Researcher: The target is a bacterial DUF559 domain-containing protein: MTDRIFNKNKTKEKRRSLRQKETEAEKITWNRLRGRKFMELKFRRQYSIGEYIVDFYCPELNLVVEIDGLIHFRKENREYDKVRTEFINSLGIKVVRFRNKEVLEDIDTVLAKLKDYISDKR

The starting design is a 90-residue minibinder: QRLSIAELKRRLRRFVRKLRNAELRRRFRSLLRKMRSRHELIQLLNAQRFITRRAKSVERRESRFARLVRGLEFNRARARAGDDDDDDDQ

Here is the predicted structure of the unmutated complex.
Amino acid sequence: MTDRIFNKNKTKEKRRSLRQKETEAEKITWNRLRGRKFMELKFRRQYSIGEYIVDFYCPELNLVVEIDGLIHFRKENREYDKVRTEFINSLGIKVVRFRNKEVLEDIDTVLAKLKDYISDKR
Amino acid sequence: QRLSIAELKRRLRRFVRKLRNAELRRRFRSLLRKMRSRHELIQLLNAQRFITRRAKSVERRESRFARLVRGLEFNRARARAGDDDDDDDQ
């Protein structure tokens, strides 16, 4: 018997609650990125890069945009996120992260920061 | 110096033969048959090398490649469903 079995229901309930908040911020961001509304760039939502699924991916720029919630700052999630980022970077793909709170409070500022990031890279 | 699509697929098929799980091999081969993008094949080869280098056991390596294949199948299913600009997840 493994810890996975005993922790499954409790972890699942926590992930569902946190996912609801992350889903809201992701929906807000997607509504602004979809349809080439942002800088005429095509973004894909919930895209698989290797063994990982990323929030948003722009193939033209090899750019991942992620909306990070509170769960990403726990210590076991930090190692997972580090390995995940190393993998994505090893493919020549850049990762830009925004906090869930930033999106919920002011999506226009998030998009301005993203635009600045992209313009500095061009 | 640039590897062709055919050469990239040959290298990936050689790796696929080394996988222990027969269903995983069949799914991986099916994906490789359908792939047309040199850029995607290069990324897949780099992903294979990254996972192989870091795997701590044969079981963990196979599990990671199973997730890799599942992700590729997911991406293709969405592209075939008309991943046009306005098409959100169903």

How does it sit?

Modeller: On binder helix 3, Ala47 and Phe50 rest against target Phe87, and His39 hydrogen-bonds to target Asn62. On helix 4, Arg64 and Arg67 meet target Glu51, Leu68 covers target Gly50, and Asn75 and Arg78 bond to the target's backbone between Arg45 and Ser48. Asp83, in the binder's acidic tail, reaches target Lys42 and Arg44. All structures and outcomes here are computed, not measured.

Researcher: How does predicted affinity respond to D85H with D88W?

Modeller: It holds steady, so the starting design remains the incumbent. Both tail aspartates only graze the target around Arg34, and neither aromatic replacement finds a lasting contact.

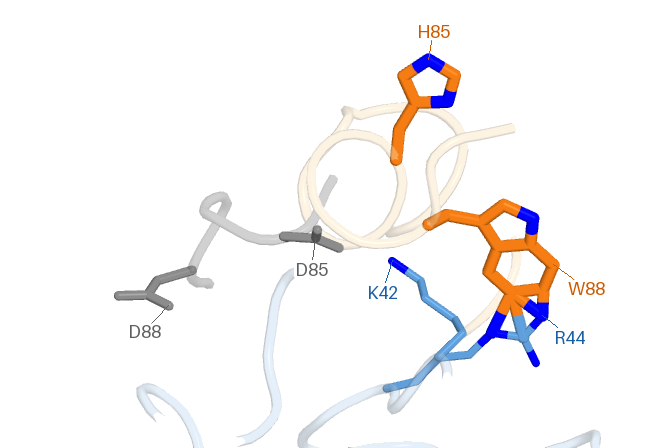
D85H and D88W near target Lys42 and Arg44, with the old binder overlaid on the new pose, old side chains gray, new ones orange and target residues blue. Dashes in these pictures mark polar contacts in a single prediction; the text goes by what most predictions agree on, which may be fewer bonds.

Researcher: Are A47S and F74R likely to strengthen binding?

Modeller: Yes, the prediction improves, and both are carried forward. Binder Ser47 sits against target Phe87 as alanine did. Binder Phe74 only brushed target Gln46, whereas Arg74 donates a hydrogen bond to its backbone. That plausibly explains the gain, though neither change is tested alone.

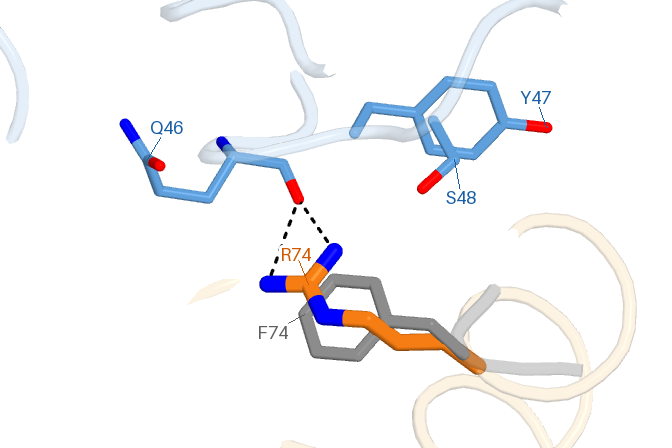
F74R beside target Gln46, Tyr47 and Ser48.

Researcher: Do F50R and D85N help or hurt predicted binding?

Modeller: They hurt greatly, leaving no reliable pose. Binder Phe50 lay against target Val83, Glu86 and Phe87, while Asp85 had no stable partner. The likelier cause is putting a charge on that largely hydrophobic patch.

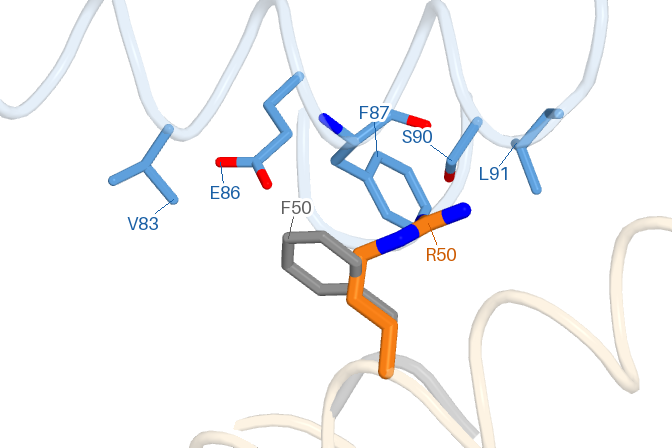
F50R laid onto the earlier pose, near target Val83, Glu86 and Phe87.

Researcher: What do R64G, N75L and D86S do to modelled affinity?

Modeller: They lower it sharply, and the binder cannot be placed with confidence. Glycine removes Arg64's salt bridge to target Glu51, and leucine cannot reproduce Asn75's hydrogen bond to the backbone of target Ser48. Either loss could matter; binder Asp86 had no steady contact.

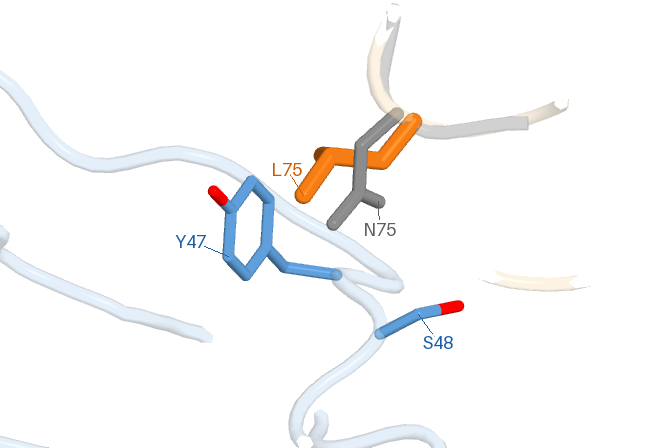
N75L laid onto the earlier pose, beside target Tyr47 and Ser48.

Researcher: Suppose N75T and D85E were present. Would the predicted binding be poorer?

Modeller: Yes, far poorer, again without a dependable pose. Binder Asp85 had no firm partner, so suspicion falls on position 75. Threonine is polar but branches close to the backbone, and may miss asparagine's fit against target Tyr47 and Ser48.

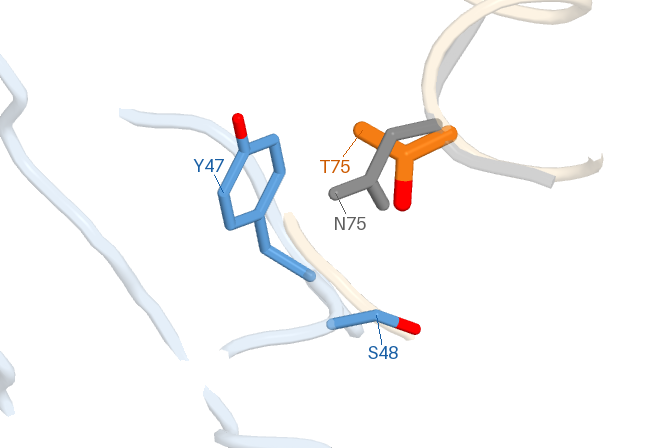
N75T laid onto the earlier pose, beside target Tyr47 and Ser48.

Researcher: Describe the change in predicted affinity from N46G and V58P.

Modeller: It rises, making this the incumbent. Binder position 46 loses most of its contact with target Leu91, and position 58 stays unengaged. Elsewhere, binder Gln43 gains a hydrogen bond to target Asn62, while Phe50 and Ile51 settle against target Ser90 and Glu51, respectively. The helices may reseat, but the changed residues' own contacts do not explain the gain.

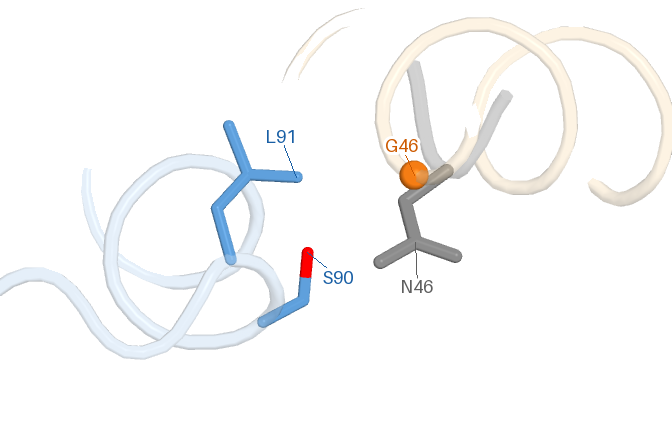
N46G near target Ser90 and Leu91.

Researcher: Are R74L and A79V expected to strengthen binding?

Modeller: No, predicted binding weakens greatly. In the incumbent, Arg74 bonds to target Ser48 and the Gln46 backbone and leans on target Ile53. Leucine keeps none of this, and binder Arg78 also loses its backbone bond. Position 79 skims target Arg44 either way, so losing Arg74 probably dominates.

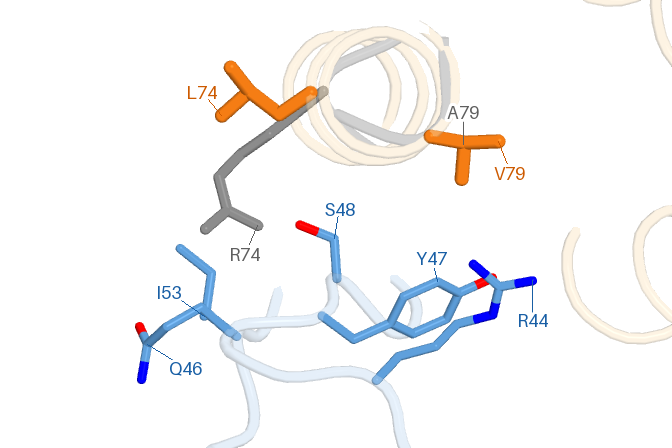
R74L and A79V with target Arg44, Gln46, Ser48 and Ile53.

Researcher: Do E40D, Q43V and D85G hurt or help in the prediction?

Modeller: Neither, and the incumbent stays. Binder Val43 trades glutamine's hydrogen bonds to target Tyr57 and Asn62 for light contact with hydrophobic target residues Ile49, Tyr57, Leu91 and Ile93, perhaps an even exchange. Binder positions 40 and 85 remain marginal.

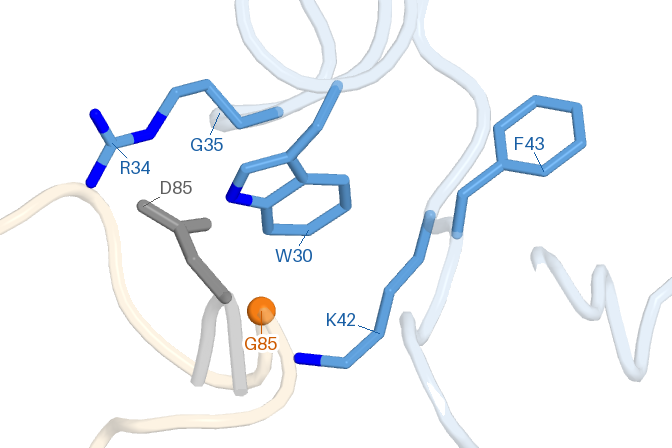
D85G near target Trp30, Arg34, Lys42 and Phe43.

Researcher: What do R74S and R78E do to computed affinity?

Modeller: They lower it steeply, and no convincing pose remains. Both binder arginines bonded to the target's backbone, at Gln46 and Arg45 respectively. Serine is probably too short to substitute, and glutamate cannot donate such a bond.

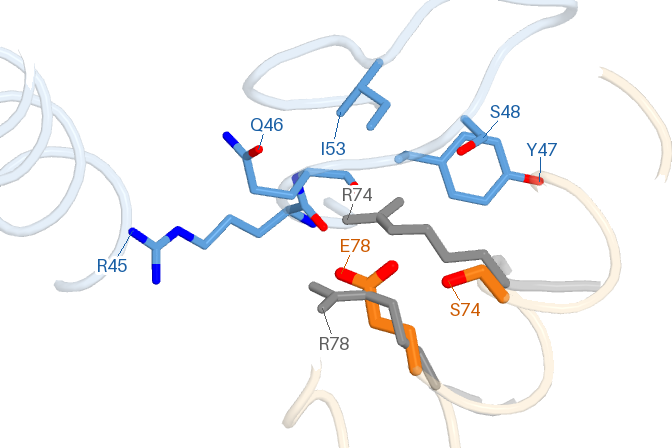
R74S and R78E laid onto the earlier pose, near target Arg45, Gln46 and Ser48.

Researcher: With A79I and D85M, would the design be a poorer binder in the prediction?

Modeller: Yes, a poorer one. Binder Ile79 presses on target Arg44 more than alanine did, but Met85 only grazes target Trp30, and binder Asp88 loses a salt bridge to target Arg45. Added hydrophobic bulk may suit this basic edge poorly.

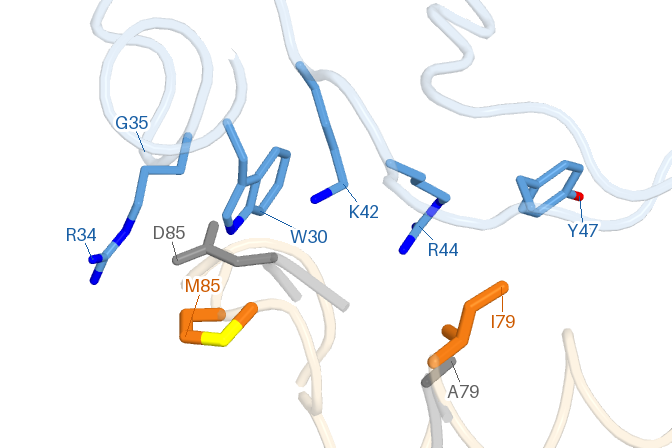
A79I and D85M near target Trp30, Lys42 and Arg44.

Researcher: How does predicted affinity move with E40D, Q43V and F50Y?

Modeller: It rises, and all three enter the incumbent. Binder Asp40 forms a salt bridge with target Arg44, and Val43 again swaps hydrogen bonds for light contacts. Tyr50 keeps an aromatic ring against target Phe87 and Ser90, though packing on Glu86 goes. Since E40D and Q43V were neutral alongside D85G, tyrosine is a likely contributor, without being strictly isolated.

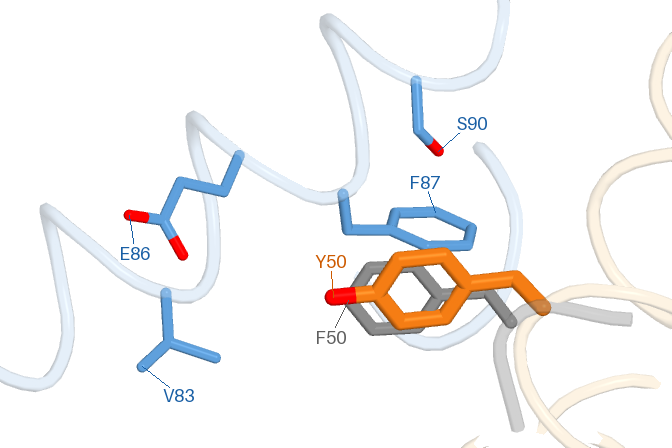
F50Y beside target Glu86, Phe87 and Ser90.

Researcher: Are D83L and D85G likely to tighten binding?

Modeller: No, they are predicted to be neutral and are not kept. Previously unengaged, binder position 83 gains a bond to target Arg45 through its own backbone. Gly85 loosens the contact with target Trp30, and binder Ile51 leaves target Glu51, so the effects may cancel.

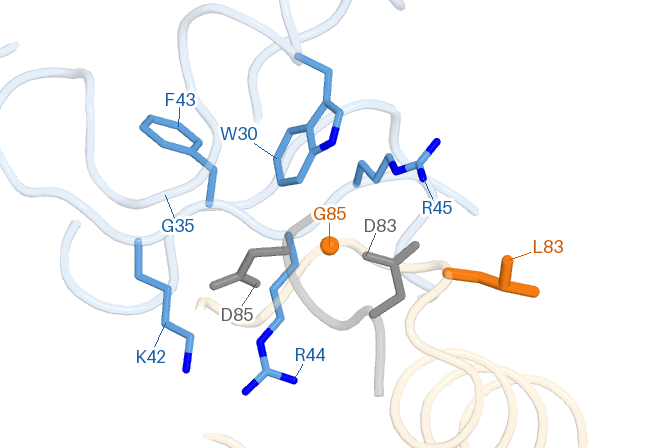
D83L and D85G near target Trp30, Phe43 and Arg45.

Researcher: Say whether R78E with D88P helps or hurts modelled binding.

Modeller: It hurts. Binder Arg78 sits close to the like charge of target Arg45, so a reversal might look attractive. Yet Glu78 loses the bond to that residue's backbone and finds no stable partner. With binder position 88 unengaged either way, that bond seems to outweigh the repulsion.

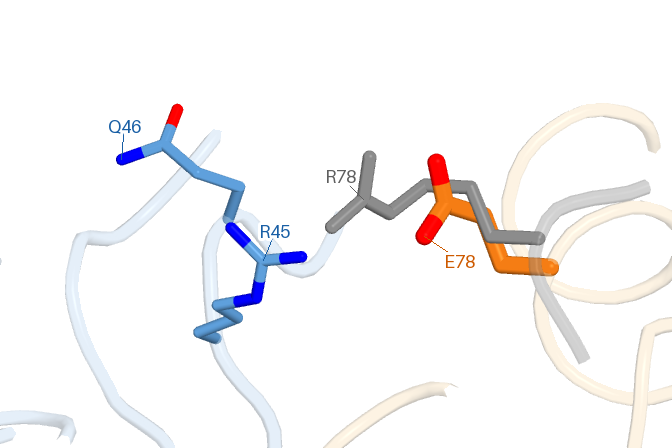
R78E beside target Arg45 and Gln46.

Researcher: What do R64L and D85G do to predicted affinity?

Modeller: They lower it. Binder Leu64 loses arginine's salt bridge and most of its packing with target Glu51, which binder Ile51 also leaves. Gly85 eases off target Trp30, and new tail bonds to target Arg44 and Arg45 do not compensate. D85G appears in neutral trials too, which points to R64L.

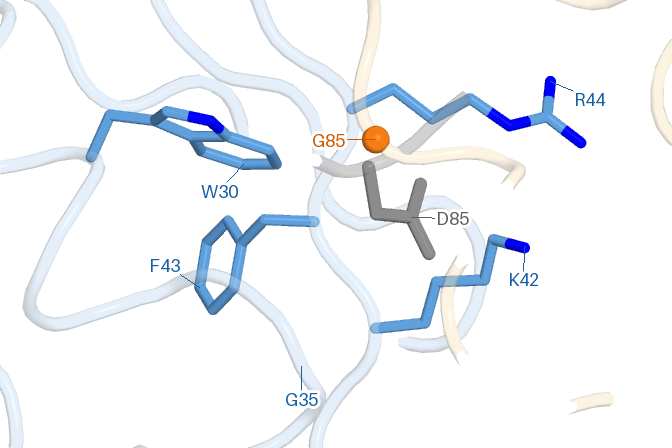
D85G near target Trp30, Lys42 and Arg44.

Researcher: Suppose H39N and D83L were present. Would expected binding suffer?

Modeller: No, it is predicted to be about as good, and the incumbent stands. Binder Asn39 gives up histidine's hydrogen bond to target Tyr57 and most contact with Pro59, while Leu83 just brushes target Arg45. Binder Asp40 also loses its salt bridge, suggesting these contacts are dispensable.

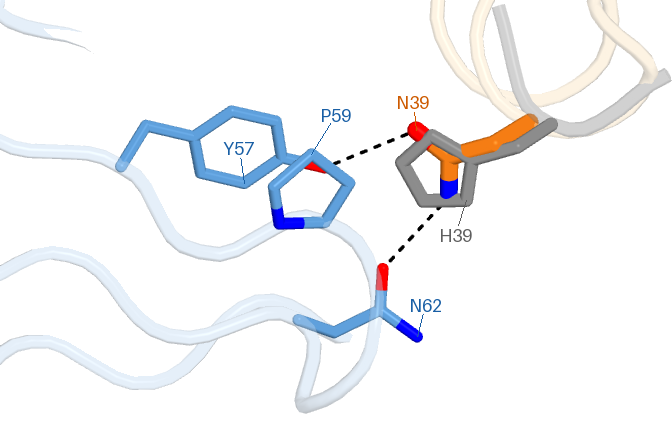
H39N with target Tyr57, Pro59 and Asn62.

Researcher: Describe the predicted effect of Y50F, R64L and D86W.

Modeller: Predicted affinity falls a long way. Binder Leu64 again loses the salt bridge to target Glu51, although Phe50 keeps the aromatic packing and Trp86 gains contact with target Tyr47. The drop exceeds that of the earlier R64L trial, so Y50F or D86W may add a cost that the contacts do not explain.

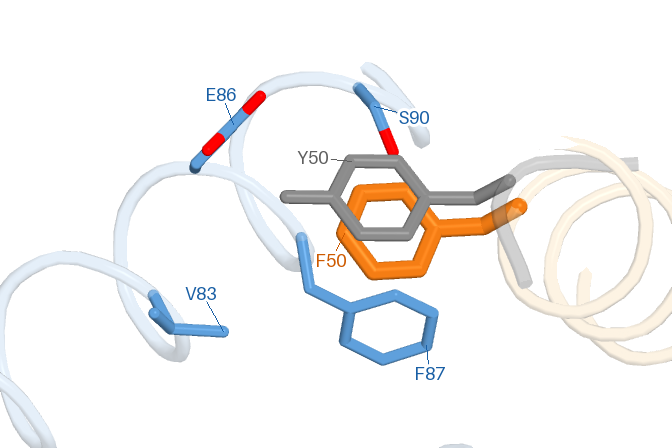
Y50F beside target Glu86, Phe87 and Ser90.

Researcher: Which design is best overall?

Modeller: The incumbent carrying E40D, Q43V, N46G, A47S, F50Y, V58P and F74R. It is predicted to bind far better than the start, with a confidently modelled interface.

Its sequence is: QRLSIAELKRRLRRFVRKLRNAELRRRFRSLLRKMRSRHDLIVLLGSQRYITRRAKSPERRESRFARLVRGLERNRARARAGDDDDDDDQ

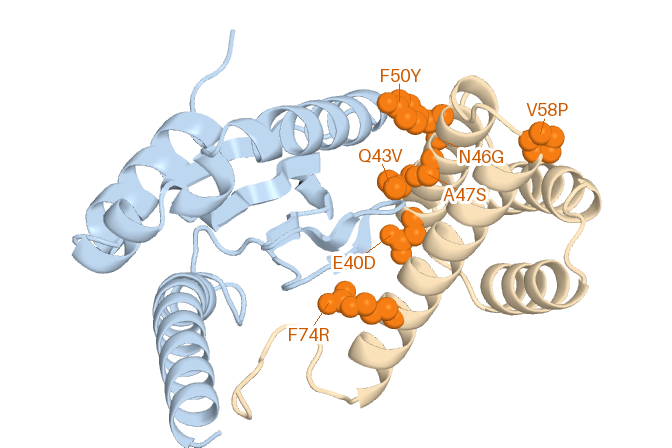
The final complex, with the target pale blue, the binder pale orange and side chains that differ from the start as orange spheres.

Researcher: What does this target want from a binder?

Modeller: The predictions favor hydrogen-bond donors facing the target's backbone from Arg45 to Ser48: arginine at binder position 74, asparagine at 75 and arginine at 78. They also favor binder Arg64 pairing with target Glu51, and an aromatic ring at binder position 50, probably best as tyrosine, against target Phe87 and Ser90. Binder Arg67 and Leu68 contact target Glu51 and Gly50 but remain untested.

Binder position 39 and the tail appear more tolerant, though no trial that changes the tail improves the prediction. The changes to avoid are a positive charge at 50, a negative one at 78, and shorter or hydrophobic replacements at 64 and 74, along with leucine or threonine at 75. Because every trial combines changes, each of these preferences is an inference.